Antibody Fv design against histone H1 from Actinomycetota

Target sequence (its residues carry no prefix): MQISEQNNDEIIQQLKNISETLGDRALIALKEAHASGESKRPDSERKLTQARRAIEKAISHLISE

Starting Fv (heavy chain H: and light chain L:, each numbered sequentially): VH: EVQLVESGGGLVQPGGSLRLSCAASGFTISTASMHWVRQAPGKGLEWVAVIILKLDITAYADSVKGRFTISADTSKNTAYLQMNSLRAEDTAVYYCARGSPFDPYLIAYWGQGTLVTVSS VL: DIQMTQSPSSLSASVGDRVTITCRASQDIFNELAWYQQKPGKAPKLLIYSASERLSGVPSRFSGSGSGTDFTLTISSLQPEDFATYYCQQGLAIKLTFGQGTKVEIK

Predicted complex (target, then binder):
Amino acid sequence: MQISEQNNDEIIQQLKNISETLGDRALIALKEAHASGESKRPDSERKLTQARRAIEKAISHLISE
Amino acid sequence: EVQLVESGGGLVQPGGSLRLSCAASGFTISTASMHWVRQAPGKGLEWVAVIILKLDITAYADSVKGRFTISADTSKNTAYLQMNSLRAEDTAVYYCARGSPFDPYLIAYWGQGTLVTVSS
Amino acid sequence: DIQMTQSPSSLSASVGDRVTITCRASQDIFNELAWYQQKPGKAPKLLIYSASERLSGVPSRFSGSGSGTDFTLTISSLQPEDFATYYCQQGLAIKLTFGQGTKVEIK
Repeated sequence: MQISEQNNDEIIQQLKNISETLGDRALIALKEAHASGESKRPDSERKLTQARRAIEKAISHLISE
Repeated sequence: EVQLVESGGGLVQPGGSLRLSCAASGFTISTASMHWVRQAPGKGLEWVAVIILKLDITAYADSVKGRFTISADTSKNTAYLQMNSLRAEDTAVYYCARGSPFDPYLIAYWGQGTLVTVSS
Repeated sequence: DIQMTQSPSSLSASVGDRVTITCRASQDIFNELAWYQQKPGKAPKLLIYSASERLSGVPSRFSGSGSGTDFTLTISSLQPEDFATYYCQQGLAIKLTFGQGTKVEIK
């Protein structure tokens, strides 16, 4: 196996784990906002969702070479 | 492949009831936001309701609140819209829709719609 | 709730024309704006999210811009398959709302 493919695979998996964590935190923030009667997505949820999208874009670059 | 197949539309009298079904495949509805969006003949899109099972969230447009109920059966991977006290202005094509994987309020997948006609 | 107002309601254009559609939100929605295309007899189709992000597979002639309350969808060189109705949608409020639509017709 090529060393660069194994390095990218490990990095991709770490980024996927971070993406999942960001997603879980975004859902918690949204649930808490809804439970307190808020009619809009809170800034904290939006920031986490935006960060997750950036991580997913990074993953796509590493997969496509 | 994500697929959404609506059923249960038809002709109903004012004051009547109807239940729409949305059979989902290619994903598990417990991991997604499920929406209903309607379009009256010759008119624009109107959001109706959402269910997000993971968060225990439901929400409704003011025009249907108290009359319509969104629900889901995870064992059948199916979402429902129970429509009671139907009115002529509820006449529309009803689309089942799914939120994107990363944003439950971004509608990314649509069914083909089922027609509901409310008329005497 | 957040109202979305599209302009124009309809337009006529020729193949190759540059087409611009605007959408205005009744309050600041940051970049939480999506654009959809709908052809007659078909379900809507997502084109643009986060105001300016093209969905994979959407032709590069489609671009979105704006933030806050004022947003624009541009088709840089209209193609025959682009004759459709276009809708904006805000995704900030839990009760989603669409603009009333803009019908793009062949001249």

All structures and effects reported here were predicted by computation, and none was measured.

Step 1. L:E32Y replaced a CDR-L1 glutamate that formed salt bridges with Arg41 and Arg46 and also rested against Arg46. The variant's predicted binding was weaker than that of the starting design, which remained the running best. L:Tyr32 lay against both arginines and L:Leu92 gained contact with Arg41, but the salt bridges were gone. Ring packing probably could not make up for a negative charge between two positive side chains.

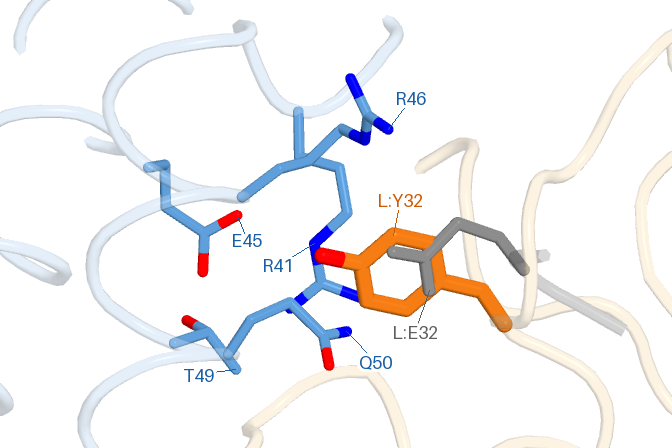
L:E32Y near Arg41 and Arg46, with the old side chain in gray, the new one in orange and target residues in blue. These views use one predicted model apiece and draw its polar contacts as dashes; only those that persist from model to model count as bonds in the text.

Step 2. H:F102I changed a CDR-H3 phenylalanine that lay against Arg52 and Glu56. With this change, binding was predicted to be better, and the variant became the running best. H:Ile102 kept both contacts and added Arg53. A compact, branched hydrophobic group may fit among the aliphatic stems of these charged helix residues better than a flat ring.

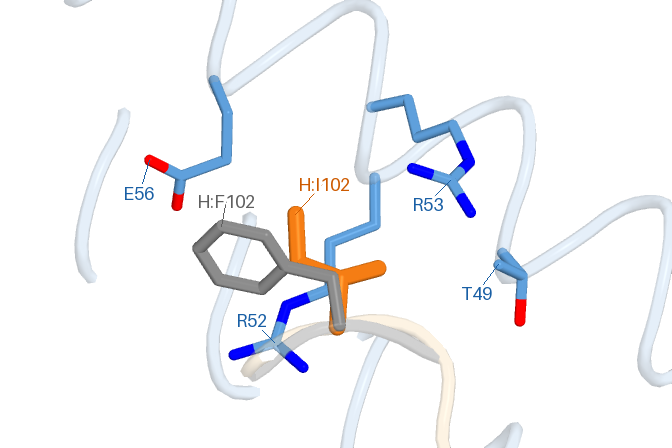
H:F102I with Thr49, Arg52, Arg53 and Glu56.

Step 3. H:G99A added a methyl group at a CDR-H3 position with no consistent target contact. Modelled binding was maintained, and the change was not kept. H:Ala99 also stayed clear of the target, which probably explains the neutral result. A hydrogen bond from L:Ser50 to Arg53 appeared elsewhere without evident benefit.

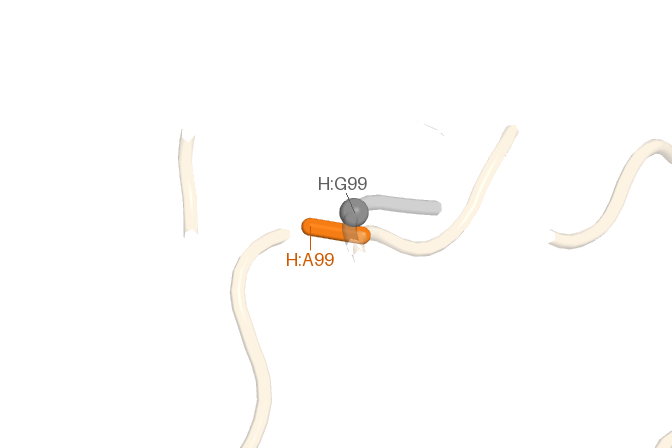
H:G99A, with no target residue close enough to be drawn.

Step 4. H:Y105F removed the hydroxyl from a CDR-H3 tyrosine that pressed against Leu30 and Arg41. Affinity was estimated to be close to that of the running best, which stayed in place. H:Phe105 touched the same two residues, suggesting that the ring did the work and the hydroxyl was dispensable.

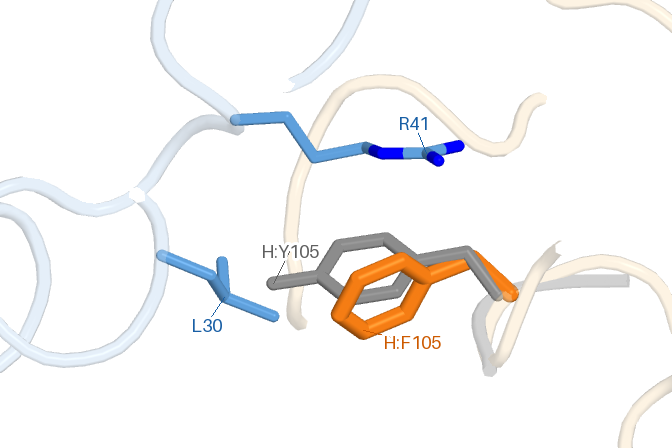
H:Y105F with Leu30 and Arg41.

Step 5. H:L55I altered a CDR-H2 leucine in contact with Leu27 and Leu30. The predicted verdict was neutral, and the change was set aside. H:Ile55 held both leucines and reached Lys31, while H:Lys54 gained a salt bridge with Asp24 and H:Ile57 met Leu30. Either isomer seemed to suit this hydrophobic patch, and the extra contacts brought no clear advantage.

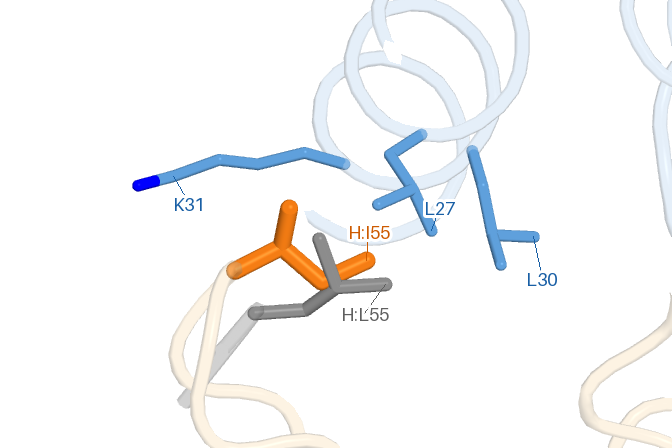
H:L55I with Leu27, Leu30 and Lys31.

Step 6. L:A93S put a hydroxyl on a CDR-L3 alanine that only grazed Ser39 and Lys40. Grafting it onto the running best left the modelled grip on the target about the same, so it was not adopted. L:Ser93 remained just as peripheral, and its hydroxyl apparently found no partner on the target loop.

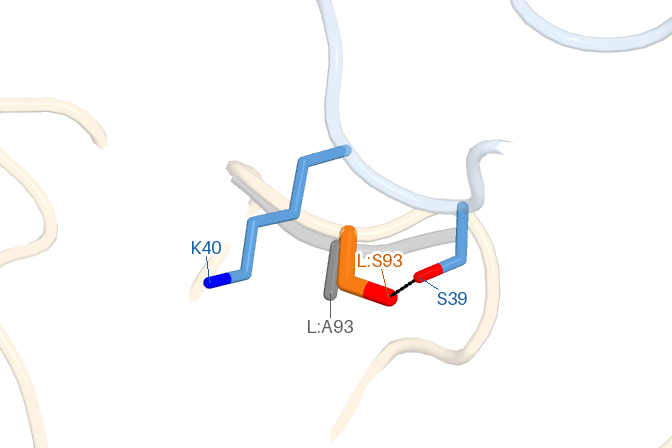
L:A93S with Ser39 and Lys40.

Step 7. H:I102R put a long, positive side chain in place of the isoleucine lying against Arg52, Arg53 and Glu56. Computed binding was weaker than that of the running best, and the isoleucine stayed. H:Arg102 still touched Arg52 but left the other two, turning toward Glu20, Gly23 and Asp24. It formed salt bridges with both acids and a hydrogen bond to the Glu20 backbone. Other contacts appeared, including H:Pro104 with Leu27 and Leu30, but H:Lys54 lost Leu27, H:Leu55 lost Leu30 and L:Glu32 no longer rested on Arg46. The new charge pairs seemingly did not repay the disturbed packing.

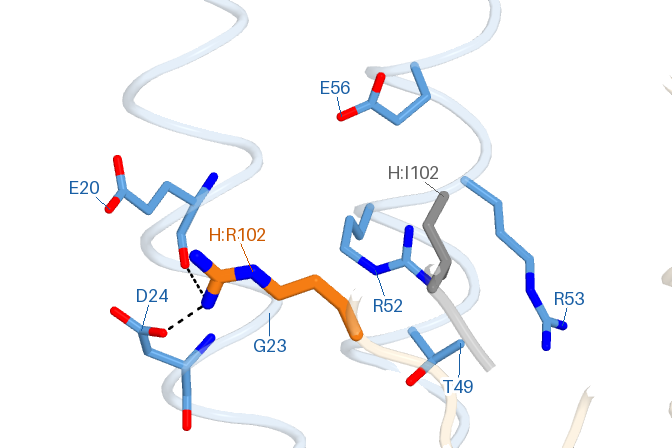
H:I102R with Glu20, Asp24, Arg52, Arg53 and Glu56.

Step 8. H:K54R/L55I/S100D/Y105F combined changes in two loops. In CDR-H2, H:Lys54 had touched Leu27, and H:Leu55 both Leu27 and Leu30. In CDR-H3, H:Ser100 had no stable contact, and H:Tyr105 lay against Leu30 and Arg41. Binding was expected to be better, and all four changes entered the running best.

H:Arg54 kept Leu27 and formed a salt bridge with Asp24, while H:Asp100 took over the Arg53 salt bridge from H:Asp103. H:Ile55 added Lys31, H:Phe105 kept the tyrosine's contacts, H:Ile57 gained Leu30 and L:Ile94 gained His34. Since H:L55I and H:Y105F had each been neutral alone, the charge pairings were a plausible source of the gain, but neither H:K54R nor H:S100D was tested separately.

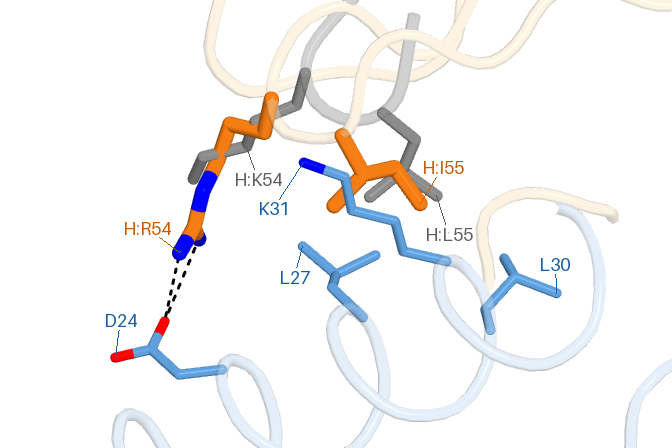
H:L55I and H:K54R with Asp24, Leu27, Leu30 and Lys31.

Step 9. H:T58H/L106S and L:E32I/A93F were applied together. L:Glu32 had bridged Arg41 and Arg46, while the others made only glancing contact: H:Thr58 with His34, H:Leu106 with Arg53, and L:Ala93 with Ser39 and Lys40. Predicted binding was reduced, and the set was dropped. L:Ile32 retained only packing against Arg46, H:His58 remained marginal and H:Ser106 lost touch with the target. L:Phe93 settled against Ser39 and Lys40, but L:Gln27 lost its hydrogen bond to Lys40 and L:Ile94 its packing on Ser39. L:Glu53 gained a salt bridge with Lys57. Removing the acid at L:32 was a likely cost, as in step 1, though the other changes may have contributed.

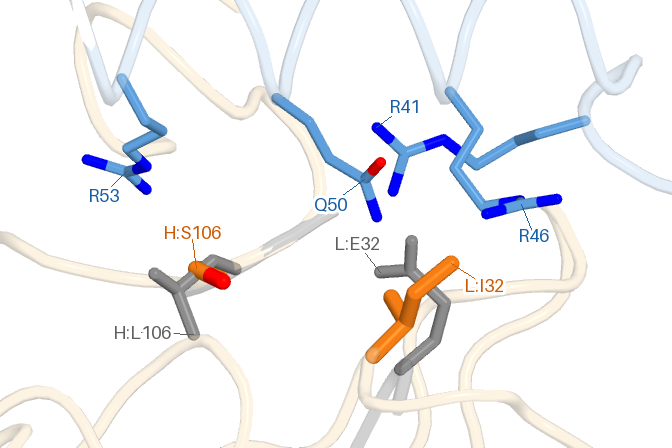
L:E32I and H:L106S with Arg41, Arg46, Gln50 and Arg53.

Step 10. L:L92Y enlarged a CDR-L3 leucine that lay against Lys40 and shared a backbone hydrogen bond with Arg41. Estimated affinity was close to that of the running best, and the leucine was retained. L:Tyr92 preserved both interactions and reached Arg46, while L:Glu32 stopped packing there. One contact appeared simply to replace another.

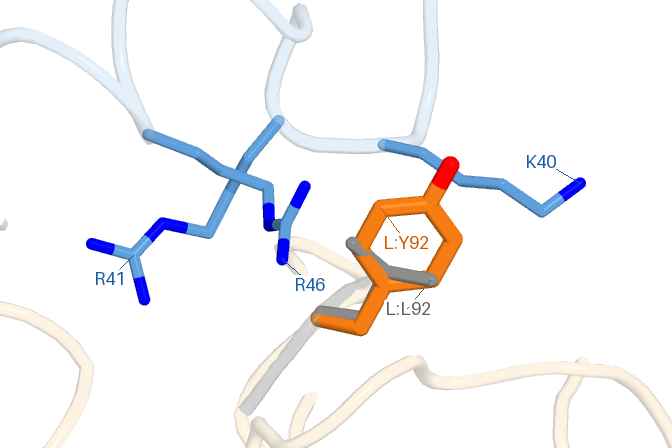
L:L92Y with Lys40, Arg41 and Arg46.

Step 11. H:I102L/F105P and L:Y49K/I94V changed four packing residues. H:Ile102 had touched Arg52, Arg53 and Glu56, H:Phe105 had covered Leu30 and Arg41, and the framework residue L:Tyr49 had lain against Arg53. L:Ile94 had contacted Leu30, His34 and Ser39, with a backbone hydrogen bond to the last. The predicted verdict was a large loss, and none was kept.

H:Leu102 held only Glu56, H:Pro105 only Arg41 and L:Val94 only the backbone bond, while L:Lys49 had no lasting contact. The salt bridge from L:Glu32 to Arg46 broke, and the one to Arg53 passed from H:Asp100 back to H:Asp103. Thinner packing across much of the interface probably explained the drop, though no single change could be blamed.

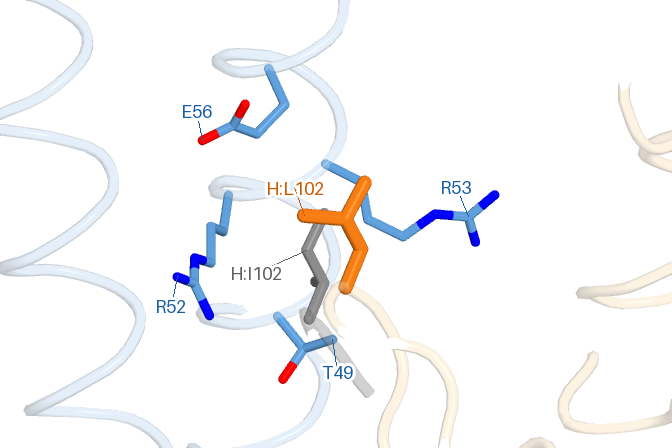
H:I102L with Thr49, Arg52, Arg53 and Glu56.

Step 12. H:I102T and L:E32R/L92R/I94M came as one set. The original residues had engaged Arg52, Arg53 and Glu56 (H:Ile102), Arg41 and Arg46 (L:Glu32), Lys40 and Arg41 (L:Leu92), and Leu30, His34 and Ser39 (L:Ile94). Grafting the set onto the running best loosened its modelled grip, so it was discarded.

H:Thr102 touched only Arg52, and L:Met94 traded packing on Ser39 for Arg41. L:Arg32 found a salt bridge with Glu45 but sat close to Arg41, and L:Arg92 sat close to Lys40. The backbone bonds from L:92 and L:94 survived, and Arg53 again switched from H:Asp100 to H:Asp103. Repulsion between like charges and reduced packing at H:102 were plausible causes, but their shares could not be separated.

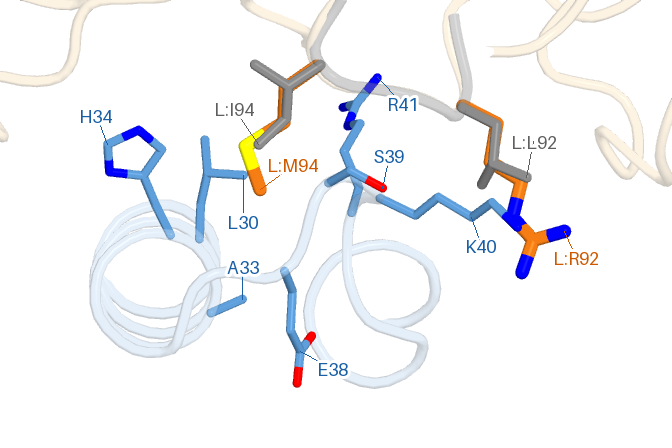
L:I94M and L:L92R with Leu30, His34, Ser39, Lys40 and Arg41.

Step 13. L:L92F placed another ring at the leucine that contacted Lys40 and bonded to the Arg41 backbone. Predicted binding was on par with that of the running best, which was unchanged. Like the tyrosine, L:Phe92 kept these interactions and took over packing on Arg46 from L:Glu32. The position seemed to accept large uncharged side chains, perhaps because its backbone bond did not depend on them.

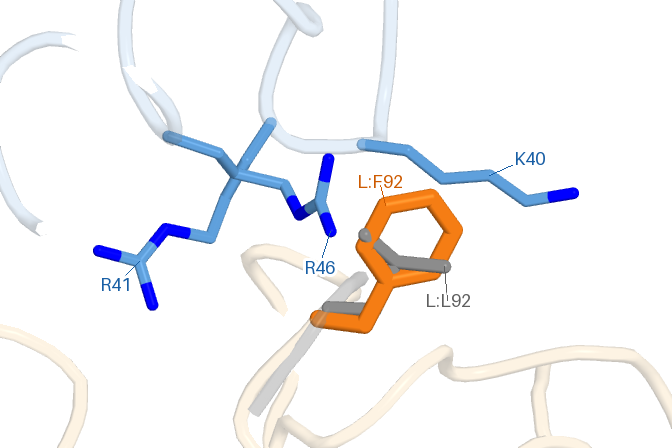
L:L92F with Lys40, Arg41 and Arg46.

Step 14. H:D56V removed a charge from a CDR-H2 position with no consistent target contact. Binding was expected to be comparable, and the change was not carried forward. H:Val56 likewise stayed off the target, which probably accounted for the tolerance. Elsewhere, the H:Pro101 backbone gained a hydrogen bond to Arg52 and L:Ile94 lost His34.

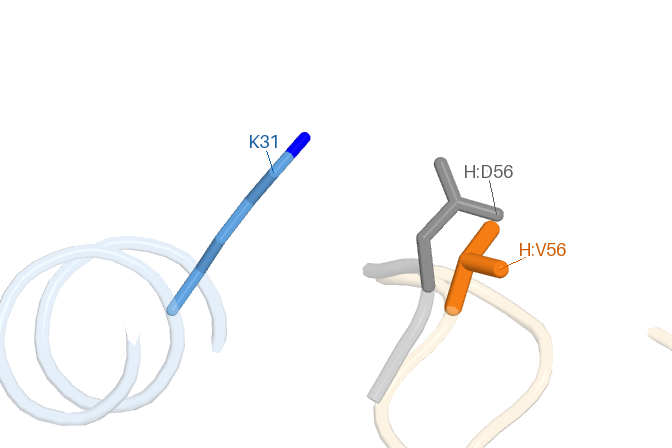
H:D56V with Lys31.

Step 15. H:I57P replaced a CDR-H2 isoleucine lying against Leu30 and His34. Computed binding was maintained, and the running best kept its isoleucine. H:Pro57 touched only His34, and L:Ile94 lost its own contact with that residue. The lost contacts may have been minor ones, since other side chains still covered Leu30.

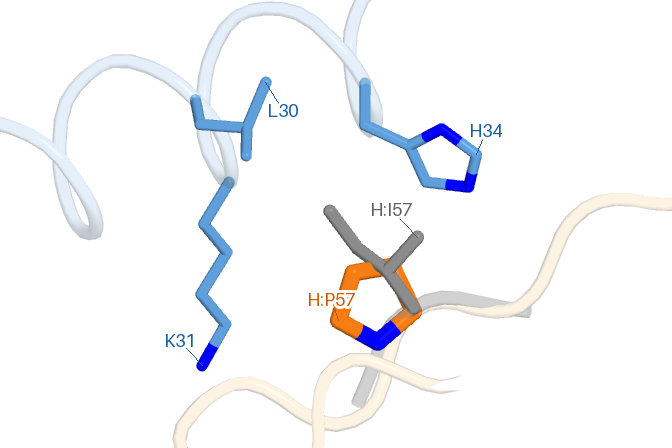
H:I57P with Leu30, Lys31 and His34.

Step 16. L:N31K changed a CDR-L1 asparagine that only brushed Arg46 and Gln50. Affinity was estimated to be close to that of the running best, and the change was left out. L:Lys31 made no stable contact, so its positive charge presumably stayed far enough from Arg46 to cost little.

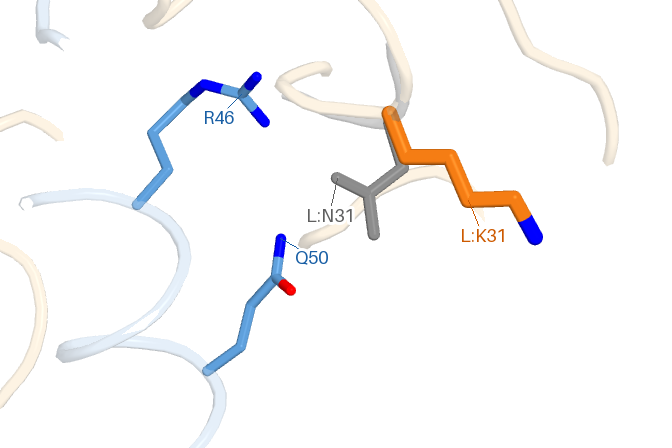
L:N31K with Arg46 and Gln50.

Step 17. H:I55E/I102H and L:Q27K/L92D were made together. H:Ile55 had covered Leu27, Leu30 and Lys31, and H:Ile102 had touched Arg52, Arg53 and Glu56. L:Gln27 had hydrogen-bonded to Lys40, and L:Leu92 had lain against Lys40 and bonded to the Arg41 backbone. The predicted verdict was a large loss, and the running best stood.

H:Glu55 lost Leu30, H:His102 lost Arg53 despite a new hydrogen bond to Arg52, and L:Lys27 left the target. L:Asp92 kept the backbone bond and formed salt bridges with Lys40 and Arg46, but L:Glu32 lost its hold on Arg46. Further salt bridges, from H:Asp103 to Arg53 and L:Glu53 to Lys57, did not rescue the design. Putting a charge on the leucine patch and setting two acids in competition for Arg46 may both have hurt, though no change was isolated.

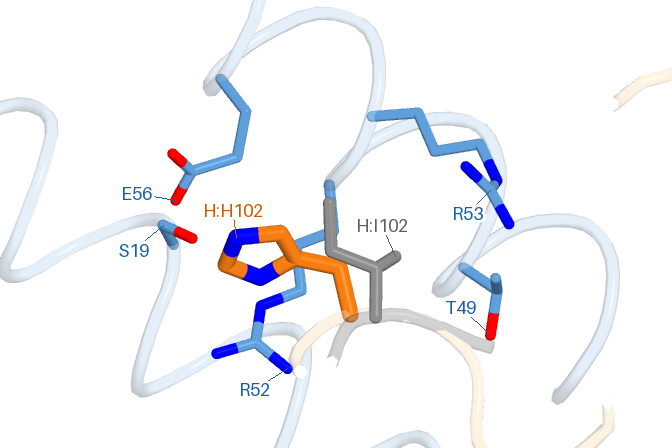
H:I102H with Thr49, Arg52, Arg53 and Glu56.

The best design overall came from step 8. It carried H:K54R/L55I/S100D/F102I/Y105F with an unchanged light chain, had a confidently modelled interface and was predicted to bind better than the starting Fv.

Final sequence: VH: EVQLVESGGGLVQPGGSLRLSCAASGFTISTASMHWVRQAPGKGLEWVAVIILRIDITAYADSVKGRFTISADTSKNTAYLQMNSLRAEDTAVYYCARGDPIDPFLIAYWGQGTLVTVSS VL: DIQMTQSPSSLSASVGDRVTITCRASQDIFNELAWYQQKPGKAPKLLIYSASERLSGVPSRFSGSGSGTDFTLTISSLQPEDFATYYCQQGLAIKLTFGQGTKVEIK

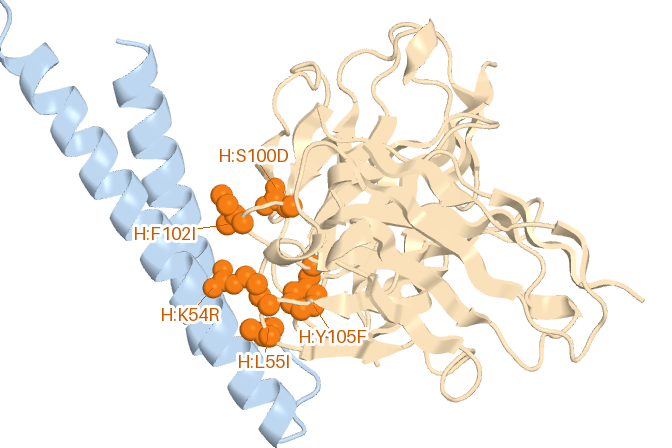
The final complex, with the target in pale blue, the binder in pale orange and side chains that differ from the start as orange spheres.

The predictions favored a binder that combined hydrophobic packing with well-placed charges. Isoleucine at H:102, against Arg52, Arg53 and Glu56, gave the only gain traced to a single change. The helical patch around Leu27, Leu30 and His34 suited leucine or isoleucine at H:55, an aromatic ring at H:105 and isoleucine at L:94, with isoleucine or proline at H:57. L:Phe30 and L:Tyr49 laid rings against Arg46 and Arg53.

For the target's arginines, the predictions favored acids, most clearly L:Glu32 between Arg41 and Arg46. The best design also paired H:Asp103 with Arg41, H:Asp100 with Arg53 and H:Arg54 with Asp24. The loop from Ser39 to Arg41 was held by backbone hydrogen bonds from L:Gly91, L:Leu92 and L:Ile94, along with a bond from L:Gln27, and L:92 accepted leucine or an aromatic residue.

The predictions argued against removing the acid at L:32 or placing arginine at H:102. On the weaker evidence of combined changes, they also disfavored charges at H:55 or L:92 and trimming several packing residues at once. Single changes at the fringe made little difference, and new salt bridges did not compensate when established packing was lost.